# Changes to an antibody Fv against the quinol monooxygenase YgiN

The target was the quinol monooxygenase YgiN from Nocardioidaceae: MINVTAAITVKPGQGPALEAAFAAARPDTLQEPGCLRYDLQRVRRSDDRYLVLETWASPAALKEHGSTERFADFGKALSEIVAGAPDVTVYEPVGEQVALG

The starting Fv, numbered sequentially along each chain, was: VH: DVQLQESGPSLVKPSQTLSLTCSVTGDSDGILGGSWIRKFPGNRLEYMGFVAYFGFSAYNPSLKSRISITRDTSKNQYYLDLNSVTTEDTATYYCANQRLEYWGQGTLVTVSA VL: DIVLTQSPATLSVTPGNSVSLSCRASQSVDDYLHWYQQKSHESPRLLIKYATKLESGIPSRFSGSGSGTDFTLSINSVETEDFGMYFCQQSKGLHITFGGGTKLEIK

Folding the sequences together gives this model.
């Protein structure tokens, strides 16, 4: 099990566009093998700073996710609205974790 | 223990396309994205562009009409294509991760008739 | 686009002395300014990230300071292994750029 954060800053006024693009991709992404979490967060009191929270059963599942046409389509939408390169970090769990249902 | 390695031709003729591969090995996190950078004779570094984890690419504006950076996640590889090369494109080409923390050894490409 | 101007172009120093290398950005890059060392026949090596944060494995004689448009790399008590090229690099936005470099050489 691995977690991923992707920090995304959008151009001024582009928050709704990011939110819409993520919402369009999310339902089918959650059906991908090994997808355990796929959630968008907005930084409190910000109109343009976001974090995607992902949990994948394995690095192999994450790699397959990155190969999907749906992910490429989301990336295409993202390229039009980002103010900078998204900052992506991959984590492995440390110690006991709470089960999320 | 992530390692990056450039591969491709060392000699390219003017007007051809320069194509390079970056192979990522070692402890891969299951994500793939990275950058291409080149160093000209005279020690000037030029950032060429990247392909992001999300699959989109962004390029140095001076190269925009001639450059393509793509990836194949299943092979753990990403690629540089530079069209219509001239002798001004003679340089050492490096691949690196997106944050430029890990660099390949570099490969010298000479553009000459 | 953001131009990074490094000065001096060449800096001659006797080992044991301290030096400072300058990087000036044409517009604010906040703290998205990073420093690299490149020795002959080697790949660039990250020294300092985000203006001031020393990369793991880099000797503590290296330090960075500044924000916005004016940045400094300092080397306290230069050692013979420190000679080579030094580059600044900015990562604000999508158009990453490098400075022209400073050559640090033995006096």
């Amino acid at each position: 099990m691995i977690n991923v954060t992707a920090a995304i800053t959008v151009k001024p006024g582009q928050g709704p566009a990011l939110e819409a693009a993520f919402a369009a991709a999310r339902p089918d992404t959650l059906q991908e093998p090994g997808c355990l979490r796929y959630d968008l967060q907005r930084v409190r009191r910000s109109d343009d700073r976001y974090l995607v929270l992902e949990t994948w059963a394995s690095p192999a599942a994450l790699k397959e996710h990155g190969s999907t046409e749906r992910f490429a389509d989301f990336g295409k939408a993202l390229s039009e609205i980002v103010a900078g390169a998204p900052d992506v970090t991959v984590y492995e769990p440390v110690g006991e974790q709470v089960a999320l249902g | 223990d992530v390692q990056l390695q450039e591969s491709g031709p060392s000699l390219v003729k003017p007007s051809q396309t320069l194509s390079l591969t970056c192979s990522v090995t070692g402890d891969s996190d299951g994500i793939l994205g990275g950058s291409w950078i080149r160093k000209f004779p005279g020690n000037r570094l030029e950032y060429m562009g990247f392909v992001a984890y999300f699959g989109f690419s962004a390029y140095n504006p001076s190269l925009k009409s001639r450059i393509s950076i793509t990836r194949d996640t299943s092979k753990n590889q990403y690629y540089l294509d530079l069209n219509s090369v001239t002798t001004e494109d003679t340089a050492t080409y490096y691949c690196a991760n997106q944050r430029l923390e890990y660099w390949g050894q570099g490969t010298l490409v000479t553009v000459s008739a | 686009d953001i131009v990074l101007t490094q000065s001096p172009a060449t800096l001659s120093v006797t080992p044991g002395n301290s030096v400072s290398l300058s990087c000036r950005a044409s517009q604010s890059v906040d703290d998205y300014l990073h420093w690299y060392q490149q020795k002959s026949h080697e790949s660039p090596r990250l020294l300092i990230k985000y203006a001031t944060k020393l990369e793991s494995g880099i000797p503590s004689r290296f330090s960075g300071s500044g924000s916005g448009t004016d940045f400094t790399l300092s080397i306290n008590s230069v050692e013979t292994e420190d000679f080579g090229m030094y580059f600044c690099q900015q990562s604000k936005g999508l158009h990453i750029t490098f400075g022209g470099g400073t050559k640090l050489e033995i006096k």

All complexes were modeled, so the structures and binding outcomes are predictions, not measurements.

## Step 1: light K92L

Light K92, in CDR-L3, had no stable contact with the target. With leucine there, the design was predicted to bind better and became the running best. Leucine made no stable contact either, so the contacts left the gain unexplained.

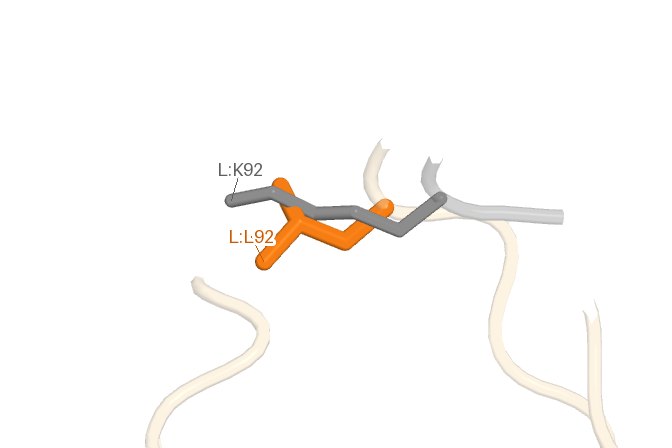
Light K92L, with the old side chain gray and the new one orange; target residues, blue in the close-ups, are too distant to appear here. The close-ups each come from a single predicted structure, whose polar contacts are dashed; the text goes by what most predictions agree on, which may be fewer bonds.

## Step 2: heavy F54D

Heavy F54, in CDR-H2, lay among target A6, F71, F74, L78 and P86. The aspartate variant was predicted to bind far worse and could not be placed reliably on the target. A short, charged side chain probably could neither fill this hydrophobic pocket nor make up for the water it would shed on entering.

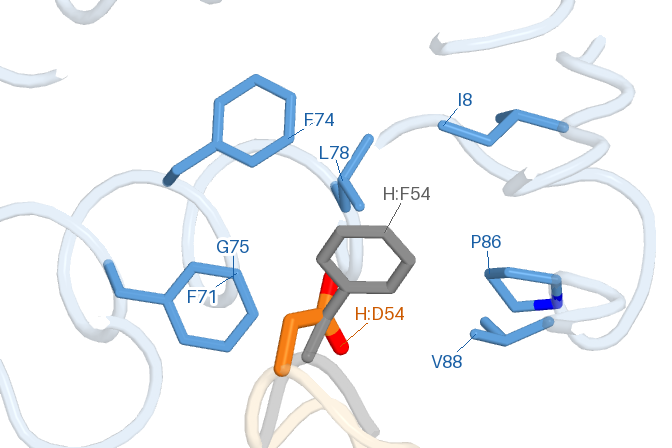
Heavy F54D, laid onto the earlier pose, with target I8, F71, F74, L78 and P86.

## Step 3: heavy I31F+Y53M

Heavy I31, in CDR-H1, touched target L62, V88 and V90, while heavy Y53, in CDR-H2, rested against target F71 and V88. Predicted binding was far worse, and no dependable pose emerged. Both replacements were hydrophobic, which suggested that shape also mattered here, though their effects could not be separated.

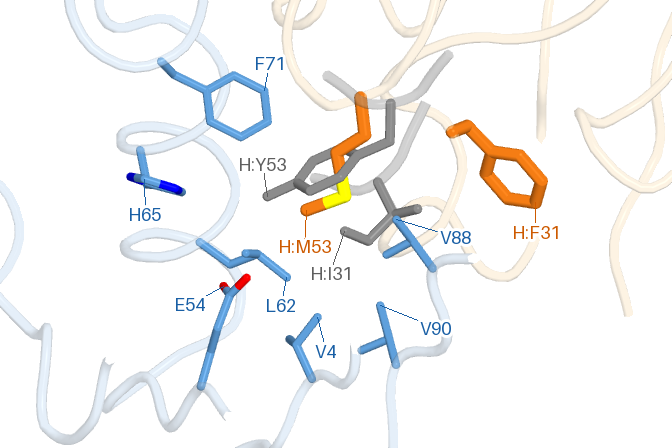
Heavy I31F+Y53M with target V4, E54, L62, F71, V88 and V90.

## Step 4: heavy A52S+R99K

Heavy A52, in CDR-H2, had no lasting target contact. Heavy R99, in CDR-H3, formed a salt bridge with target D87 and a hydrogen bond with target T89. The pair was predicted to bind far better, and both changes entered the running best.

Heavy S52 only grazed target P86. Heavy K99 kept the arginine's interactions and added a hydrogen bond to the backbone of target V88. Heavy Y53 gained a hydrogen bond to target E54, heavy F54 reached target I8, and heavy I31 traded target V88 and V90 for G66. Lysine's compact charged tip may have suited this strand, but neither change was tested alone.

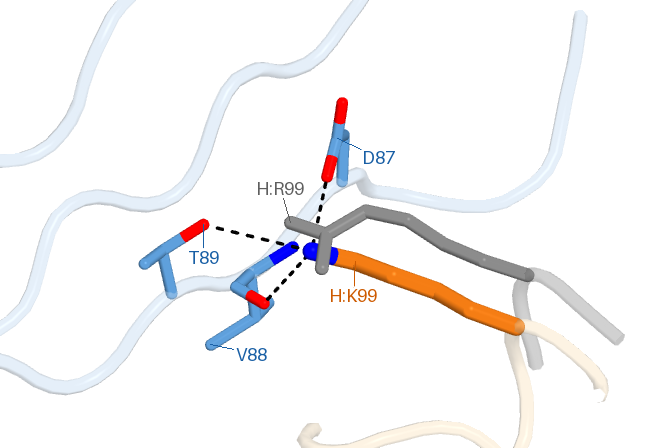
Heavy R99K with target D87, V88 and T89.

## Step 5: heavy G30A

Heavy G30, in CDR-H1, held no persistent contact with the target. Alanine left predicted binding about the same and was not kept. The added methyl group found no partner, although heavy L32 now met target V90 and heavy Y53 met target L62.

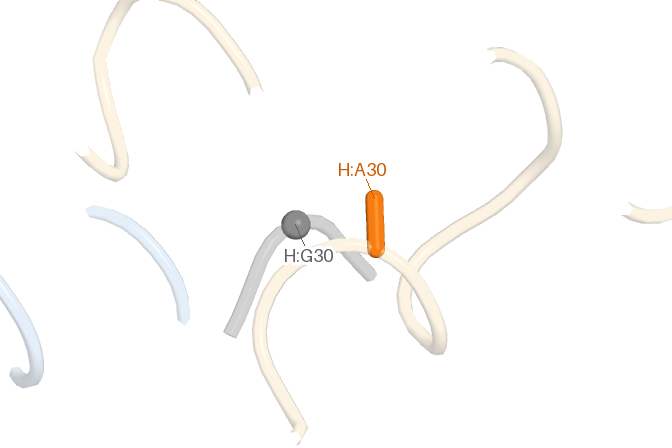
Heavy G30A, with no target residue near enough to draw.

## Step 6: heavy S28W+I31H+Y53L and light L94Y

Heavy S28, in CDR-H1, had no stable partner. Heavy I31 touched target L62 and G66, and heavy Y53 touched target F71 and V88 while hydrogen-bonding to E54. Light L94, in CDR-L3, rested on target G84. This variant was predicted to bind far worse.

Light Y94 spread over target A83, G84 and A85, but heavy W28 and H31 engaged nothing steadily. Heavy L53 kept the packing without the hydrogen bond, and heavy F54 lost target A6 and I8. The heavy-chain losses probably outweighed the wider light-chain contact.

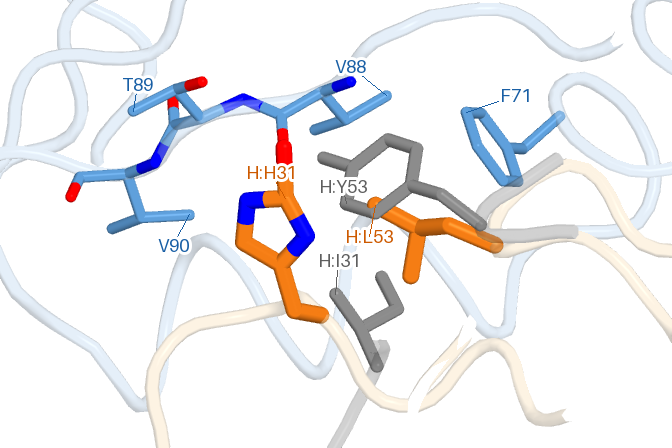
Heavy I31H+Y53L, with the old binder laid onto the new pose, beside target F71, V88, T89 and V90.

## Step 7: heavy F54Y+F56L and light Y50K+G93M

Heavy F54 occupied its pocket, and heavy F56, also in CDR-H2, covered target G75, L78, S79, V82 and P86. Light Y50, in CDR-L2, brushed target D87, and light G93, in CDR-L3, brushed target A83 to A85. Together the changes gave far worse predicted binding.

Heavy Y54 stayed in the pocket but lost target I8, heavy L56 retained only target S79, and neither new light residue held a contact. A hydroxyl in a nonpolar pocket and the loss of a broad ring were both plausible costs.

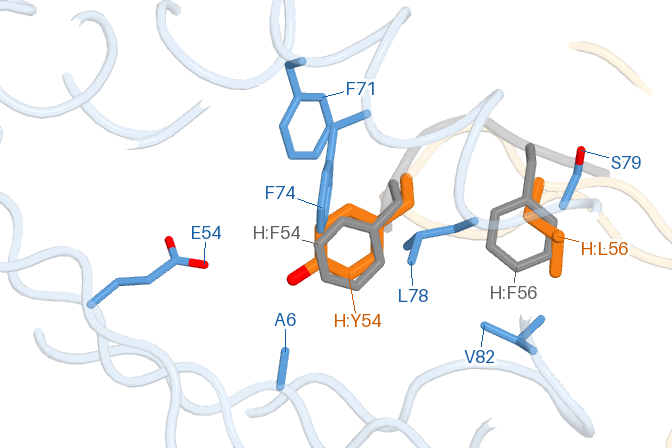
Heavy F54Y+F56L with target A6, F71, F74, L78, S79 and V82.

## Step 8: heavy Y53I

Heavy Y53 bridged target E54, F71 and V88. With isoleucine, the design was predicted to bind far worse. Only the contact with target V88 remained, and neighboring heavy F54 lost target A6 and I8. The shorter, branched side chain apparently could not span the site or help seat its neighbor.

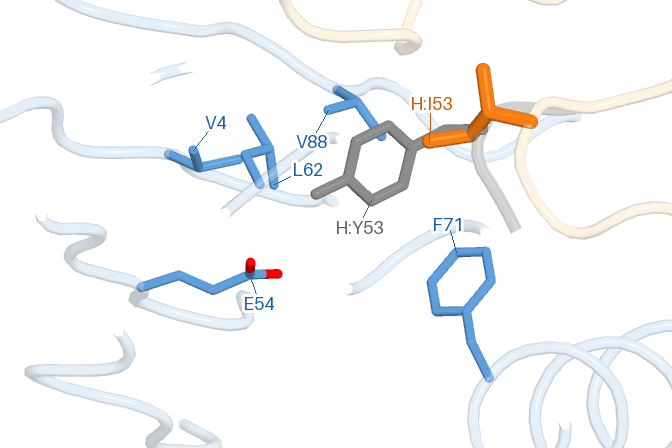
Heavy Y53I with target V4, E54, L62, F71 and V88.

## Step 9: heavy L32P

Heavy L32, in CDR-H1, made only glancing contact with target V90. Proline made no clear difference to predicted binding and was not adopted. The contact disappeared, suggesting that it had contributed little.

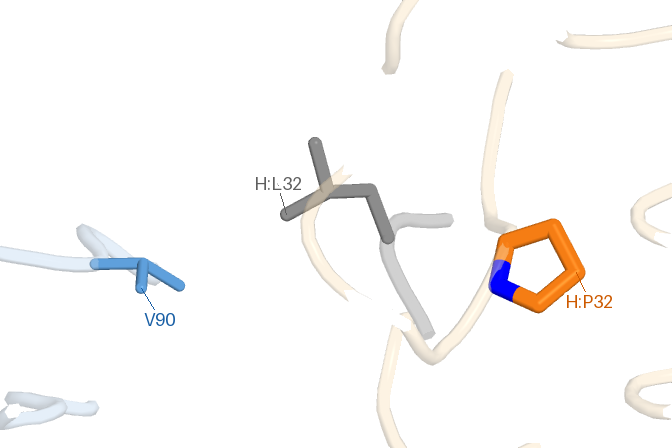
Heavy L32P with target V90.

## Step 10: heavy S52R

Heavy S52 sat just within reach of target P86. The arginine variant was predicted to bind far worse, and its placement became uncertain. Alanine and serine had both been accommodated, so a long, charged side chain probably lacked room.

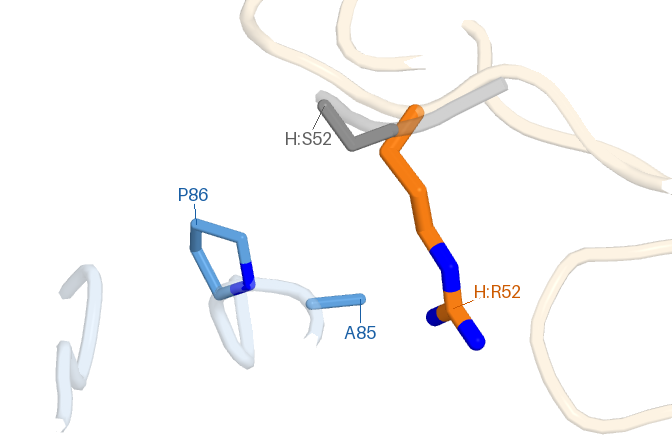
Heavy S52R with target A85 and P86.

## Step 11: heavy Y53W

Heavy Y53 still hydrogen-bonded to target E54 and packed against F71 and V88. Tryptophan was predicted to bind about as well, and tyrosine stayed in the running best. The larger ring lost the hydrogen bond but kept the packing and took over target L62 and G66 from heavy I31. Set beside the isoleucine result, this suggested that a broad aromatic face mattered more than the hydrogen bond itself.

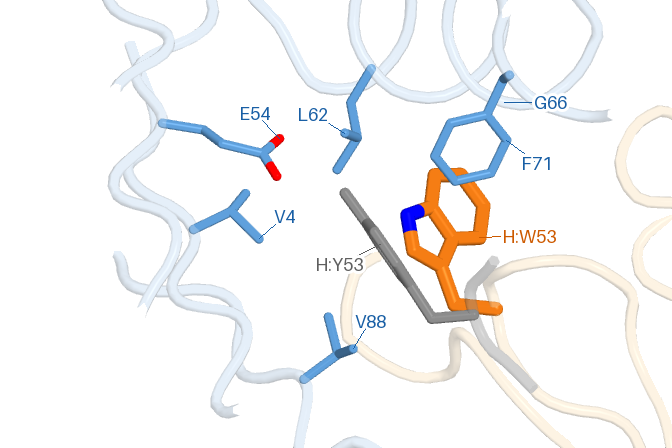
Heavy Y53W with target E54, L62, G66, F71 and V88.

## Step 12: heavy G30A+G33A+Q98N and light G93T

Heavy G30 and G33, in CDR-H1, had no stable contacts. Heavy Q98, in CDR-H3, hydrogen-bonded to the backbone of target P86, and light G93 skimmed target A83 to A85. The combination was predicted to bind better and became the running best.

Heavy A30 now nestled against the target helix at P59, L62 and K63. Heavy A33 and N98 held no contacts, and light T93 only brushed target A83 and G84. The gain came despite the lost hydrogen bond and a new approach of like charges, heavy D27 and target E92. Replacing glycines may have steadied CDR-H1, but heavy G30A alone had been neutral, so no single change could be credited.

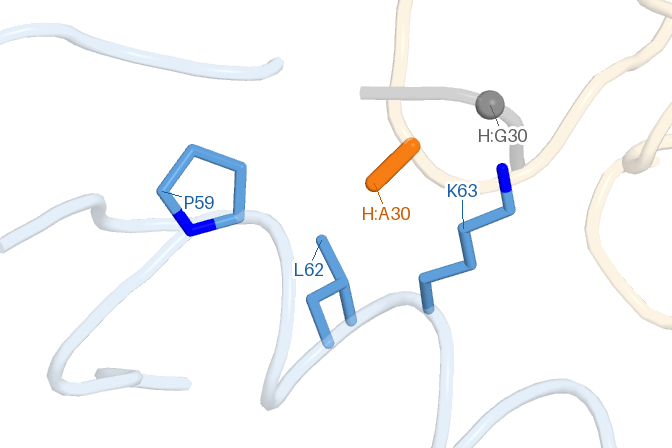
Heavy G30A with target P59, L62 and K63.

## Step 13: heavy F50W

Heavy F50, in CDR-H2, lay against target A85. Tryptophan was predicted to bind far worse. It additionally reached target P86, but heavy Y53 lost target V4 and E54, and heavy K99 lost its hydrogen bond to target V88. The extra bulk probably nudged other residues out of position.

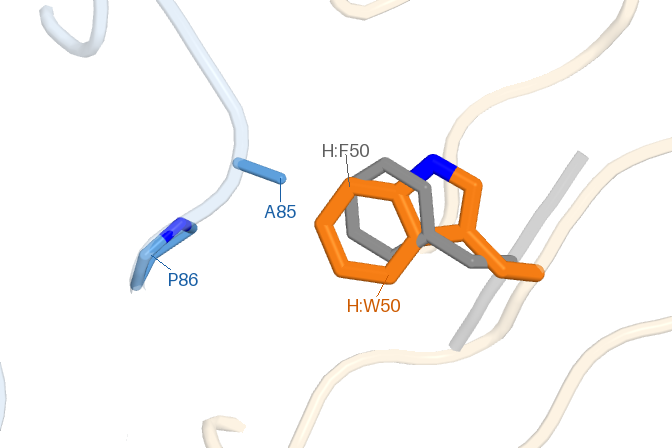
Heavy F50W with target A85 and P86.

## Step 14: heavy D27P+Y53L+F54E+K99N

Heavy D27, in CDR-H1, lay near target E92. Heavy Y53 and F54 filled their hydrophobic sites, and heavy K99 engaged target D87 to T89. Predicted binding was far worse, with no trustworthy pose. Acid in the pocket echoed step 2, but the loss of the tyrosine ring and the positive charge could also have contributed.

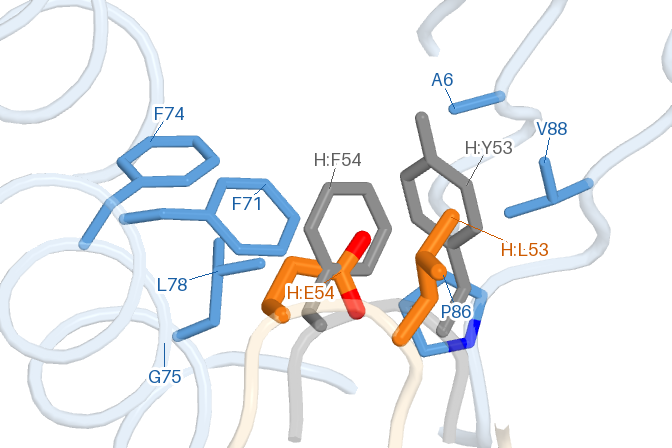
Heavy Y53L+F54E with target A6, F71, F74, L78, P86 and V88.

## Step 15: heavy A30D

Heavy A30 touched target P59, L62 and K63. The aspartate variant was predicted to bind worse. Heavy D30 formed no salt bridge with target K63 and met target V90 instead, while heavy S28 and D29 took up contacts with the helix. The loop apparently rearranged because a carboxylate suited this largely nonpolar spot poorly.

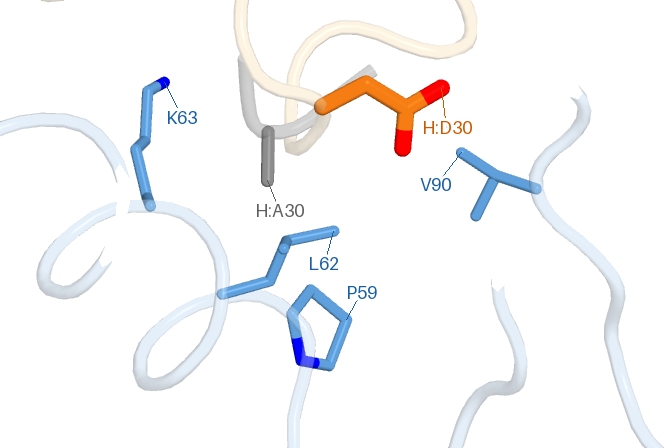
Heavy A30D with target P59, L62, K63 and V90.

## Step 16: heavy F56M and light Y50E

Heavy F56 covered its patch from target G75 to P86, and light Y50 now hydrogen-bonded to target D87. This pair was predicted to bind worse. Methionine kept most of the patch but lost target G75. Light E50 held no contact, and heavy K99 lost its bond to target V88. Repulsion from target D87 and thinner packing were both possible causes.

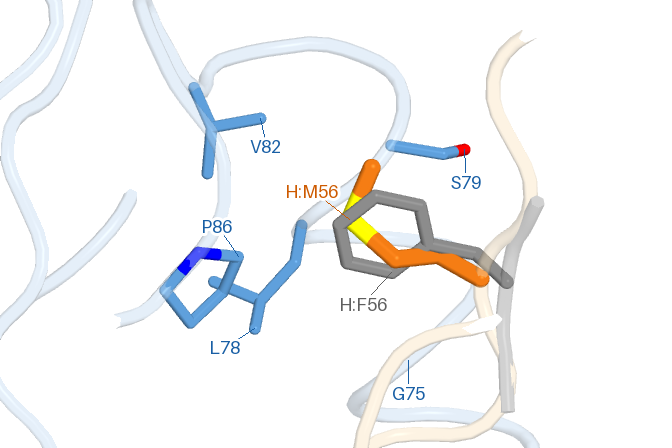
Heavy F56M with target G75, L78, S79, V82 and P86.

## Step 17: heavy A30M+I31V

Heavy A30 rested on target P59, L62 and K63, and heavy I31 on target L62, G66 and F71. The variant was predicted to bind far worse. Neither new residue kept a stable contact. Lengthening one side chain while shortening the next probably spoiled the loop's fit against the helix.

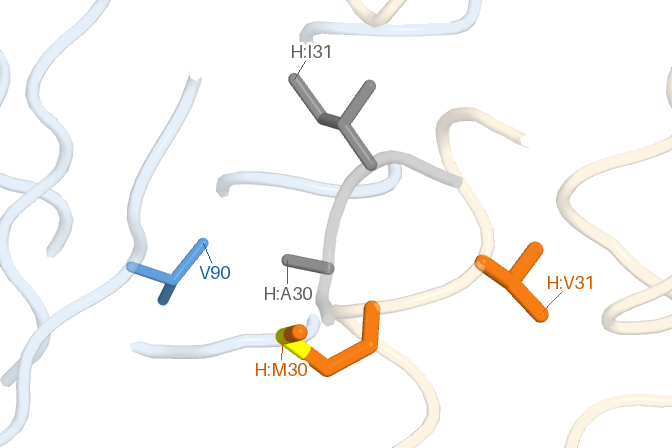
Heavy A30M+I31V, with the old binder laid onto the new pose, beside target V90.

## Step 18: heavy I31V and light L94E

Heavy I31 touched target L62, G66 and F71, while light L94 touched target V82 and G84. Here the prediction was for far worse binding. Valine reached only target L62. Glutamate shifted to target A83, gaining a backbone hydrogen bond, and heavy K99 lost its bonds to target V88 and T89. Either shorter reach or charge beside a nonpolar loop could have been responsible.

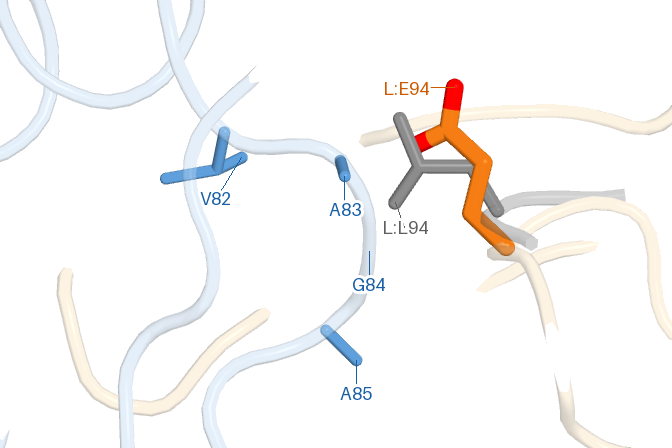
Light L94E with target V82, A83, G84 and A85.

## The resulting design

The best design overall came from step 12 and carried heavy G30A+G33A+A52S+Q98N+R99K and light K92L+G93T. Its interface was modeled with confidence, and it was predicted to bind far better than the starting Fv.

Its sequences were: VH: DVQLQESGPSLVKPSQTLSLTCSVTGDSDAILAGSWIRKFPGNRLEYMGFVSYFGFSAYNPSLKSRISITRDTSKNQYYLDLNSVTTEDTATYYCANNKLEYWGQGTLVTVSA VL: DIVLTQSPATLSVTPGNSVSLSCRASQSVDDYLHWYQQKSHESPRLLIKYATKLESGIPSRFSGSGSGTDFTLSINSVETEDFGMYFCQQSLTLHITFGGGTKLEIK

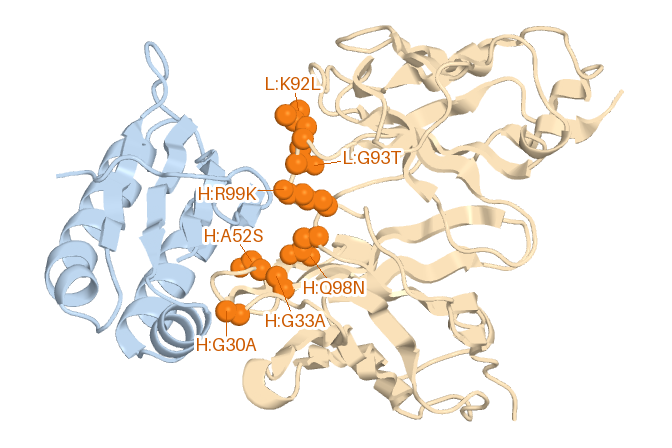
The final complex, with the target pale blue, the binder pale orange and the side chains that differ from the start as orange spheres.

## What the target wants from a binder

The predictions favored an aromatic center in CDR-H2: heavy F54 in the pocket of target A6, I8, F71, F74, L78 and P86, heavy F56 across the adjoining patch, and tyrosine or tryptophan at heavy 53 against target F71 and V88. Beside these, they favored a small residue at heavy 52 and phenylalanine over tryptophan at heavy 50.

Around that center, the preferred design set heavy A30 and I31 against the helix at target L62, and light L94 against target V82 and G84. Heavy K99 supplied a positive charge for target D87 and hydrogen bonds to V88 and T89, with light Y50 also bonding to D87. The evidence for heavy 31, 56 and 99 and light 50 and 94 came only from combined changes.

The predictions argued against acid at heavy 30 or 54, an aliphatic side chain at heavy 53, and added bulk at heavy 50 or 52, where a closer reach toward the target appeared to cost more than it gained.